# A nanobody against Immunity protein 10

The target is Immunity protein 10 from Bacteroidota, possibly a single domain of it. The binder is a nanobody, numbered sequentially along its chain rather than by an antibody scheme.

Target sequence: MYKVAFKAKFAYASKEEDEEYFMVGLSEDEFDYEKYILFQKSYDKEESEDIFIECNGDQCINCCTHISISNTTMILHIEESEISIDIEHVILPENFINYLMQIFGDILQVKD

Starting design: QVKLEESGGGLVQAGRSLRLSCAASEHISRFNDMGWFRQAPGKERESVAVIVIQLGVPSYADSVKGRFTISRDNAKKTLYLQMNSLKPEDTAVYYCAARRPKRFEFSSWGQGTQVTVSS

Co-folded model of the target and the binder:
Amino acid sequence: MYKVAFKAKFAYASKEEDEEYFMVGLSEDEFDYEKYILFQKSYDKEESEDIFIECNGDQCINCCTHISISNTTMILHIEESEISIDIEHVILPENFINYLMQIFGDILQVKD
Amino acid sequence: QVKLEESGGGLVQAGRSLRLSCAASEHISRFNDMGWFRQAPGKERESVAVIVIQLGVPSYADSVKGRFTISRDNAKKTLYLQMNSLKPEDTAVYYCAARRPKRFEFSSWGQGTQVTVSS
């Protein structure tokens, strides 16, 4: 229904030990948050398996029904929106795909 | 509970600058966001500037873009707001706030520091 798109210039992936969660992010602009996406999921077995998503200031939990990533593009379906992020020219951190898989599990489709 | 303490407010003439500081009692890398909010008398509290700590990318209210800059110093556990070209409309109590990962709301707030901009 609604389409959101941006071209990422920065990519992030970390396993945050203090708060015990995986984090993956993409952003376009170091001066304005309105073009970014952030994924978070706890790896603490005592906490929920919820997937937290924040995109351009909007937040939701367990709201992603489809996610795919290729060498050039990440595509998500979140509620009534399609999010398309151009990653062709961004350098992905070493654990980016691994942590993305830790967050989304079997719903993540890794494409050529 | 993290403690947030603002400083640097005061009375200044329009067109001048101020720098606000917010000292945190914990390492700020533990937060998802930190930011500055303000409340003028008789008005609702509004977001001024927010930075997603792990990304290092800020966002600004339209009314302050180009005049205000948010930054942080991880070693000093401190968030800053540089406020240039101040206008009387910037008069408000300014609050520092922090939001933890996997939470929707800012739950940690400072006591506030008054900024008054005279014409």

The starting design lies across the target's strands and neighboring loops. Its CDR1 reaches target Glu19 and Gln40, while CDR2 rests against Tyr12, Met23, Phe31 and Tyr33. CDR3 pairs positive charges with target Glu19, Glu47 and Glu54, and packs against Tyr21, Phe52 and the stretch from Gln59 to Ile61.

All structures here are computed, and every effect on binding is a prediction rather than a measurement. Each mutant is made from, and compared with, the best design so far.

1. If the binder takes on L55H and K102R, its engagement with the target will likely be preserved. In CDR2, His55 loses the backbone hydrogen bond that Leu55 makes to target Tyr12, but packs against Phe10, Tyr12 and Tyr33. In CDR3, Arg102 keeps the lysine's bonds to target Gln40 and Glu47, while its packing shifts from Tyr21 and Ser42 to Gln40 and Lys41. Gains and losses may cancel, and neither edit is kept.

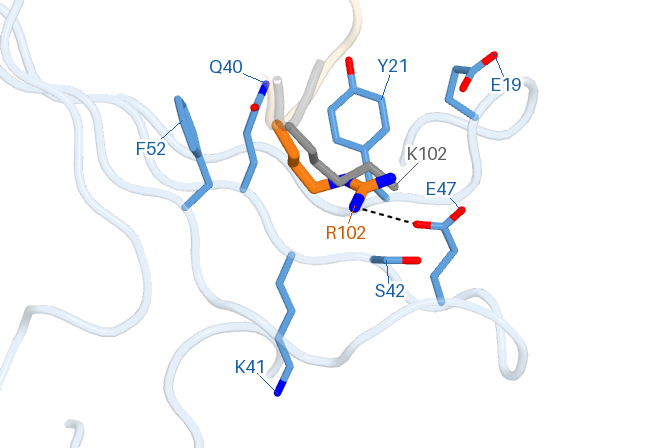
K102R beside target Gln40, Glu47 and Phe52, with the old side chain gray, the new one orange and target residues blue. Here and below, any dashes link polar atoms that lie close in one sampled model; the text counts only contacts that most of the models share.

2. The model says Q54T with K102S greatly weakens the interface. Binder Gln54 ordinarily rests on target Met23, and Lys102 stretches past Tyr21 and Phe52 to pair with Glu47. Both replacements are shorter and plausibly fall short of these partners, but the mutant has no reliable placement to confirm it.

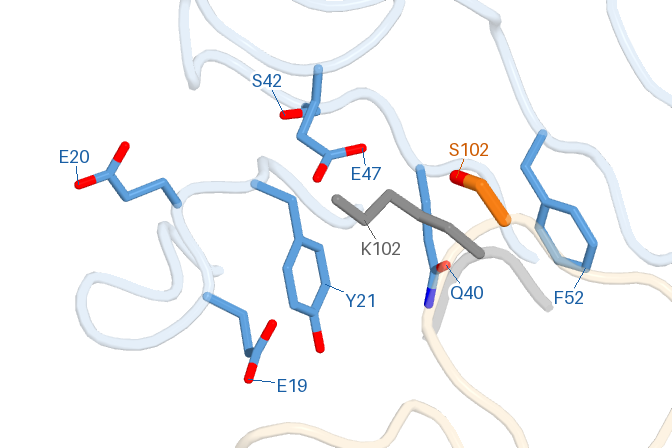
K102S with target Tyr21, Gln40, Glu47 and Phe52.

3. The binder is altered by P101V and K102H. Its predicted grip is thereby loosened severely, and its position becomes uncertain. Valine lacks the ring that Pro101 sets against target Glu19 and Tyr21, and histidine lacks the reach and dependable charge of Lys102. Either change could be responsible.

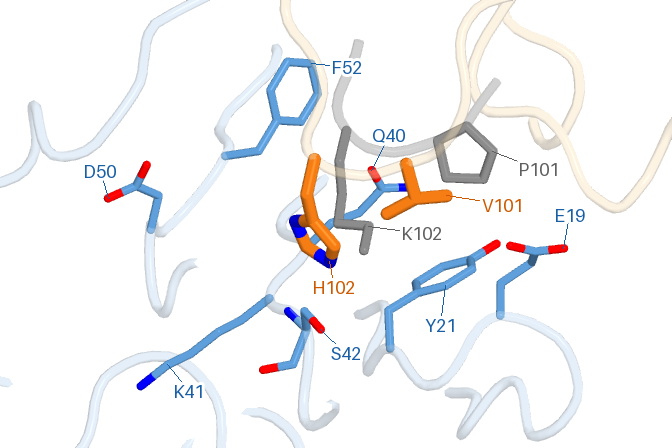
P101V and K102H near target Glu19, Tyr21, Gln40 and Phe52.

4. With I53D and F104L, engagement will likely be badly impaired, and no convincing complex emerges. Binder Ile53 has no steady target contact, whereas Phe104 covers target Gln59, Cys60 and Ile61. Leucine keeps that side chain hydrophobic; aspartate brings a charge that might disturb CDR2 or repel this acidic target. The pair leaves the cause open.

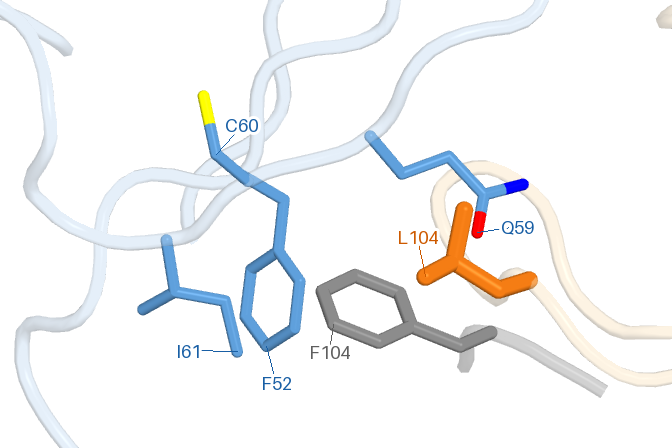
F104L, laid onto the earlier design's pose, with target Phe52, Gln59, Cys60 and Ile61.

5. According to the model, I51E with R99L weakens the interface sharply. Leucine cannot form the salt bridge from binder Arg99 to target Glu54. Binder Ile51 makes no lasting target contact, but this position usually faces a nanobody's core, where glutamate would be costly. The mutant cannot be placed with confidence, so both explanations are tentative.

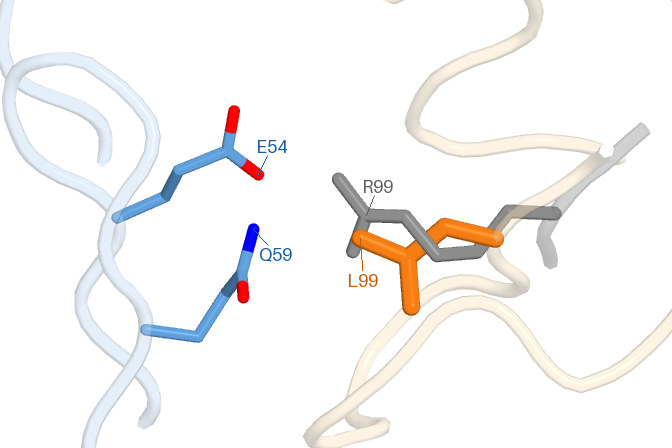
R99L beside target Glu54 and Gln59.

6. The CDR2 edits V52P and P58N loosen the predicted grip. Binder Val52 only grazes target Leu38 and Glu54, but Pro58 packs against Phe31 and shares a backbone hydrogen bond with Tyr33. Neither replacement holds a steady contact. Binder Gln54 also leaves target Met23 as Leu55 gains Tyr33, suggesting that the loop has shifted.

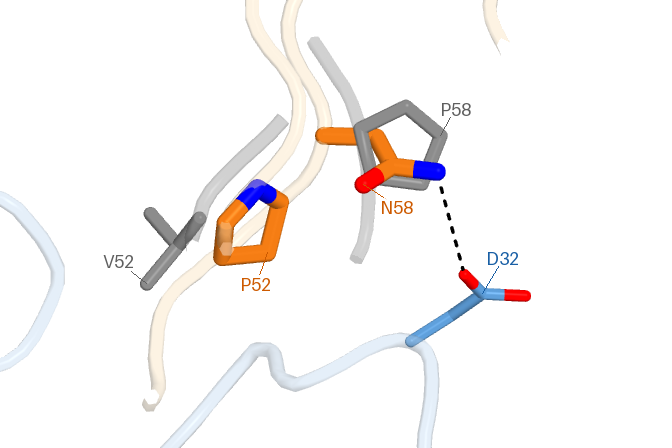
V52P and P58N near target Asp32, with the old binder laid onto the new pose.

7. If the binder takes on I51V and V52D, its engagement will likely be greatly impaired. The first edit trims a residue with no regular target contact. The second puts a carboxylate where Val52 brushes the target's hydrophobic Leu38 and acidic Glu54, neither a natural partner. That mismatch is a plausible cause, though the edits come together and yield no dependable pose.

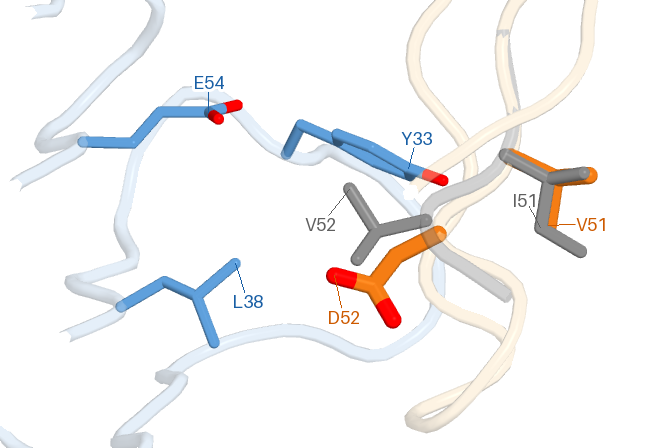
I51V and V52D, laid onto the earlier design's pose, with target Tyr33, Leu38 and Glu54.

8. The model says N32Y weakens the interface. In CDR1, the compact amide of Asn32 hydrogen-bonds to target Gln40. Tyrosine carries its polar group much farther out on a bulky ring, so it probably cannot reproduce that bond. Where this mutant sits is unclear.

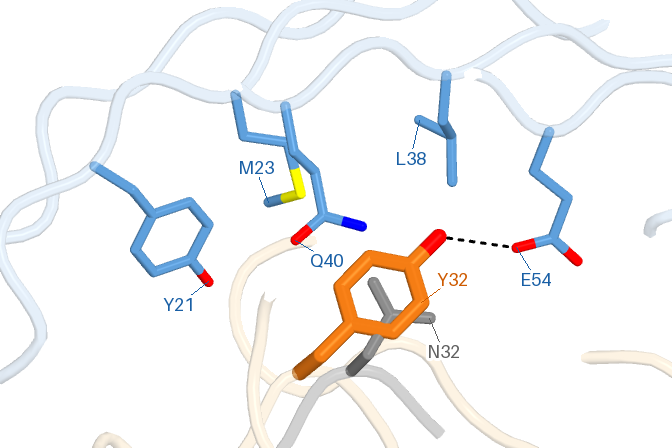
N32Y among target Tyr21, Met23, Leu38, Gln40 and Glu54.

9. The binder is altered by D33R and G56Y, and its modeled grip is loosened. In CDR1, Arg33 turns a like-charge encounter with target Glu54 into a salt bridge, while in CDR2, Tyr56 finds no steady partner where glycine skims target Glu30. Other contacts form, but hydrogen bonds from binder Asn32 to target Gln40 and from binder Pro58 to target Tyr33 disappear. Accommodating the larger side chains may cost more than the salt bridge returns.

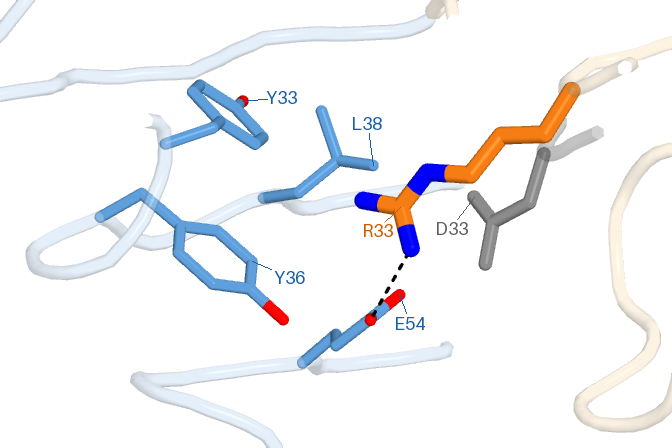
D33R with target Tyr33, Tyr36, Leu38 and Glu54.

10. Given L55R alone, engagement will likely be severely impaired, with no settled binding position. Binder Leu55 packs against target Tyr12 and hydrogen-bonds to it through the backbone. A long, charged side chain seems ill suited to this aromatic patch, although histidine is tolerated there in mutant 1.

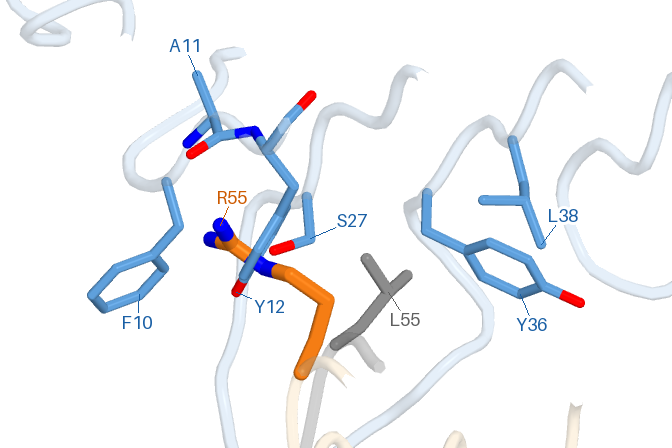
L55R, laid onto the earlier design's pose, with target Phe10, Tyr12, Tyr36 and Leu38.

11. The model says P101A greatly weakens the interface, leaving the binder's placement in doubt. Alanine offers less surface to target Glu19 and Tyr21 than the proline ring does. It also frees the backbone, which may unsettle the neighboring binder residues Arg100 and Lys102.

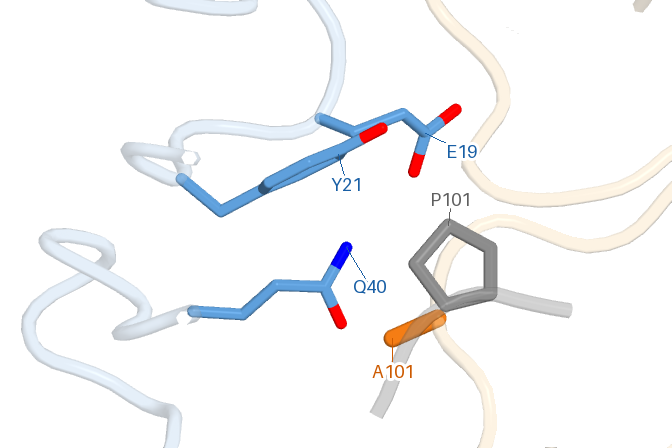
P101A beside target Glu19, Tyr21 and Gln40.

12. The binder is altered by F104Y. Its predicted grip stays about as it was. Tyr104 still packs against target Gln59 and Ile61 but no longer Cys60, and elsewhere binder Pro58 loses its backbone bond to target Tyr33. The added hydroxyl appears to be tolerated without benefit, and the edit is not kept.

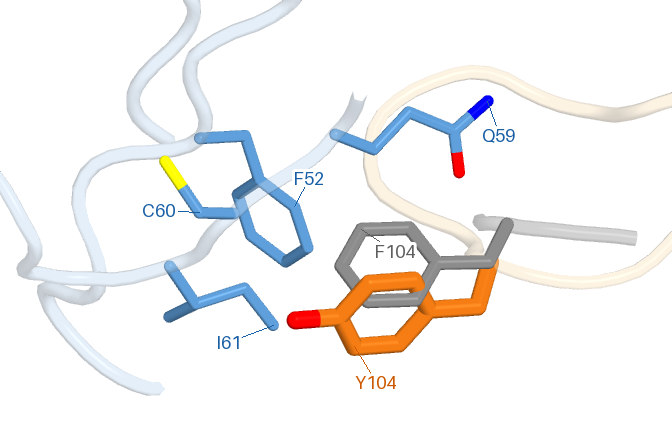
F104Y with target Phe52, Gln59, Cys60 and Ile61.

13. If the binder takes on R30P and R103D, its engagement will likely be greatly impaired. Proline removes the salt bridge from CDR1 Arg30 to target Glu19, and aspartate reverses the charge of CDR3 Arg103, which only brushes target Phe52. No trustworthy pose remains. Shedding positive charge against an acidic surface is a reasonable explanation, though proline may also distort CDR1.

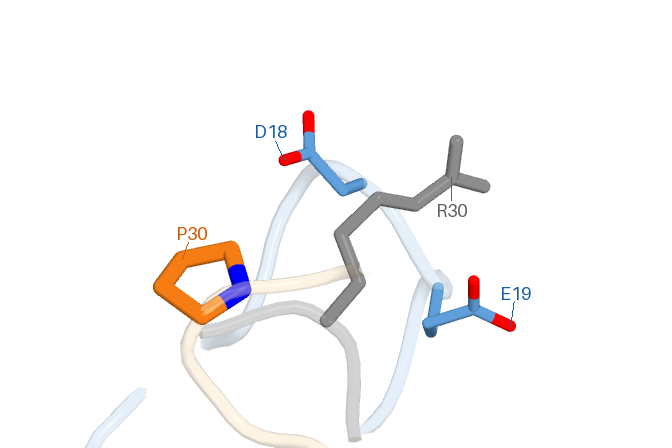
R30P, laid onto the earlier design's pose, with target Asp18 and Glu19.

14. In the model, N32S with V52F weakens the interface. Serine may be too short to keep the bond from binder Asn32 to target Gln40, and phenylalanine may crowd the space near target Leu38 and Glu54. The complex is too uncertain to distinguish these possibilities.

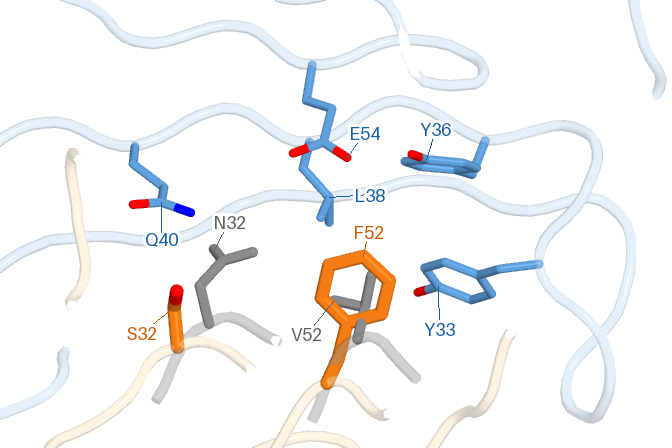
N32S and V52F among target Tyr36, Leu38, Gln40 and Glu54.

15. The binder is altered by P101V alone. Its predicted grip is loosened drastically, and it finds no clear position. This edit is therefore enough to account for mutant 3. Since neither valine nor alanine replaces Pro101 against target Glu19 and Tyr21, the ring's shape and backbone restraint probably matter more than hydrophobicity.

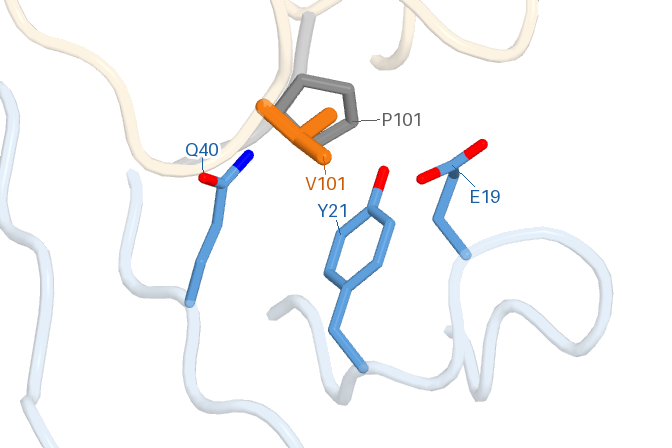
P101V beside target Glu19, Tyr21 and Gln40.

16. With S59G and F104L, engagement will likely be enhanced. Gly59 gives up most of the serine's contact with target Tyr33. Leu104 keeps target Gln59 and Ile61 and exchanges Cys60 for Phe52, which binder Lys102 relinquishes. Binder Asn32 gains a hydrogen bond to target Glu54, and binder Arg99 packs against target Gln59, suggesting a small reseating. Neither edit can take sole credit, but leucine's acceptance here casts suspicion on I53D in mutant 4. Both edits enter the best design so far.

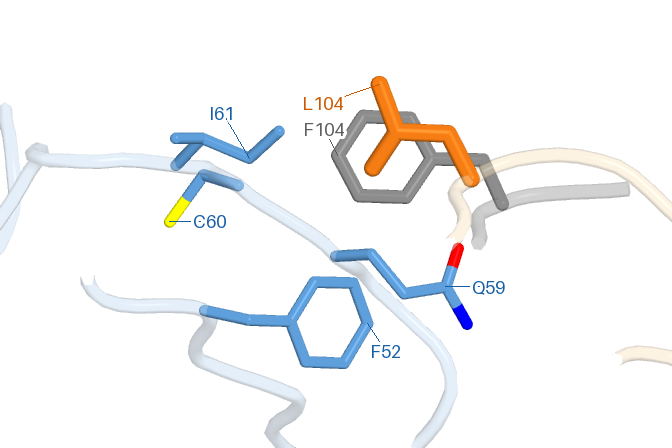
F104L with target Phe52, Gln59, Cys60 and Ile61.

17. The model says L55Q greatly weakens the interface, and it cannot place the mutant reliably. Binder Leu55 now packs against target Tyr36 as well as Tyr12. Glutamine is similar in size but polar and flexible. Taken with the arginine and histidine mutants, this suggests that the patch prefers a compact hydrophobic group or a flat ring.

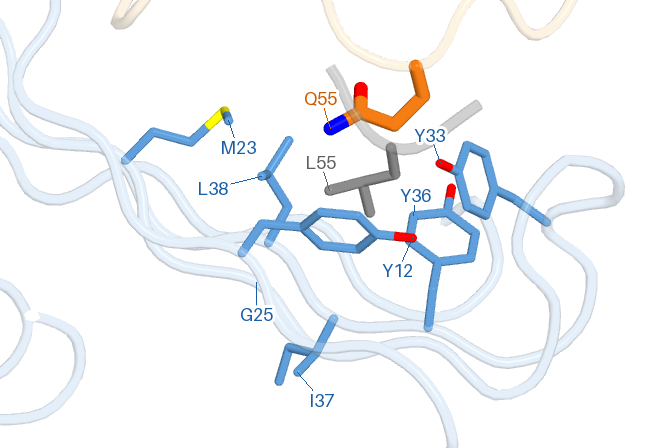
L55Q among target Tyr12, Met23, Tyr36 and Leu38.

18. The binder is altered by P58I. Its predicted grip is thereby tightened. Ile58 still packs against target Phe31, but its backbone hydrogen bond goes to Glu30 instead of Tyr33, and binder Val57 gains target Tyr36. Unlike proline, isoleucine has a backbone NH to donate. Asparagine has one too, yet makes no steady contact alongside V52P, so hydrophobic packing probably matters as well. The edit is carried forward.

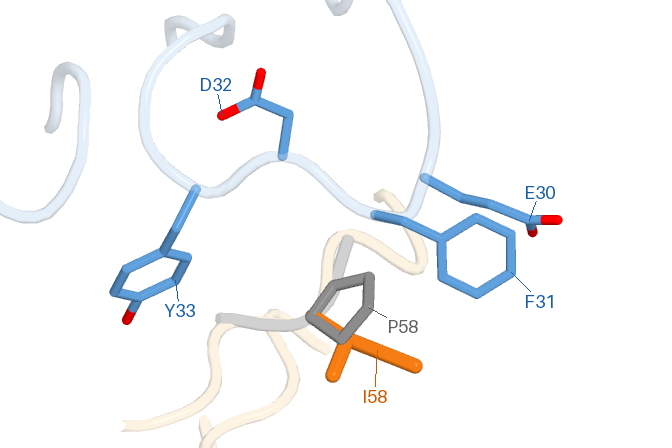
P58I beside target Glu30, Phe31, Asp32 and Tyr33.

19. If the binder takes on D33S and K102R, its engagement will likely be enhanced. Ser33 removes a negative charge near target Glu54 and makes only slight contact with it. Arg102 loses the salt bridge to target Glu47 but keeps the Gln40 backbone bond and extends its packing to Gln40, Lys41 and Phe52. Binder Arg30 also gains a salt bridge to target Asp18. Reduced repulsion and broader packing may both contribute, and both edits are kept.

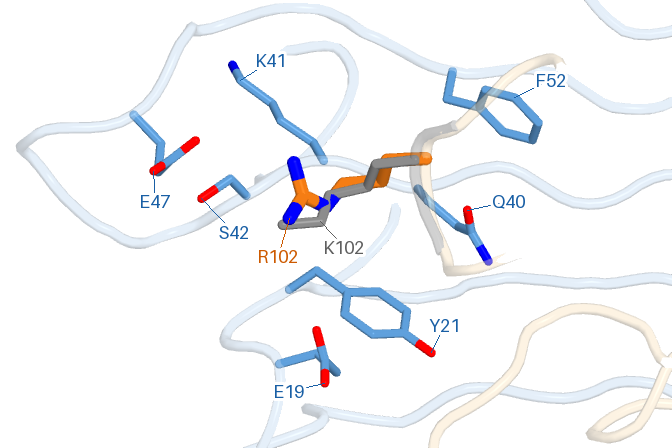
K102R among target Tyr21, Gln40, Lys41, Ser42, Glu47 and Phe52.

The best design overall is mutant 19, carrying D33S, P58I, S59G, K102R and F104L. It is predicted to bind far better than the starting design, with a confidently modeled interface.

Final design: QVKLEESGGGLVQAGRSLRLSCAASEHISRFNSMGWFRQAPGKERESVAVIVIQLGVIGYADSVKGRFTISRDNAKKTLYLQMNSLKPEDTAVYYCAARRPRRLEFSSWGQGTQVTVSS

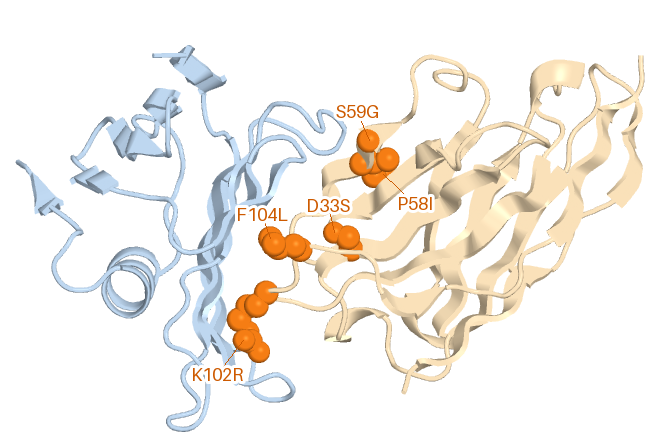
The final complex, with the target pale blue, the binder pale orange and side chains that differ from the start as orange spheres.

The predictions favor a binder that meets this target's acidic residues with positive charge and its aromatic patches with fitted hydrophobic groups. Binder Arg30 and Arg100 pair with target Glu19, Arg30 also with Asp18, and Arg99 with Glu54. Near target Gln40 and Glu54, the favored arrangement is a compact amide at binder position 32 and a small neutral residue at 33.

In CDR2, the predictions favor Leu55 against target Tyr12, Met23, Tyr36 and Leu38, with Gln54 bonding to Glu16 and Tyr21, valines at 50, 52 and 57 along target Tyr33 and Tyr36, and Ile58 bonding through its backbone to Glu30. In CDR3 they favor Pro101 against target Tyr21, a long basic side chain at 102, and a hydrophobic one at 104 over target Phe52 and Ile61.

The clearest changes to avoid, each unfavorable alone in the models, are alanine or valine at binder position 101, arginine or glutamine at 55, and tyrosine at 32. Acidic residues at 51 to 53, replacement of Val52 and removal of the binder's positive charges also look unfavorable, though that evidence comes only from paired edits.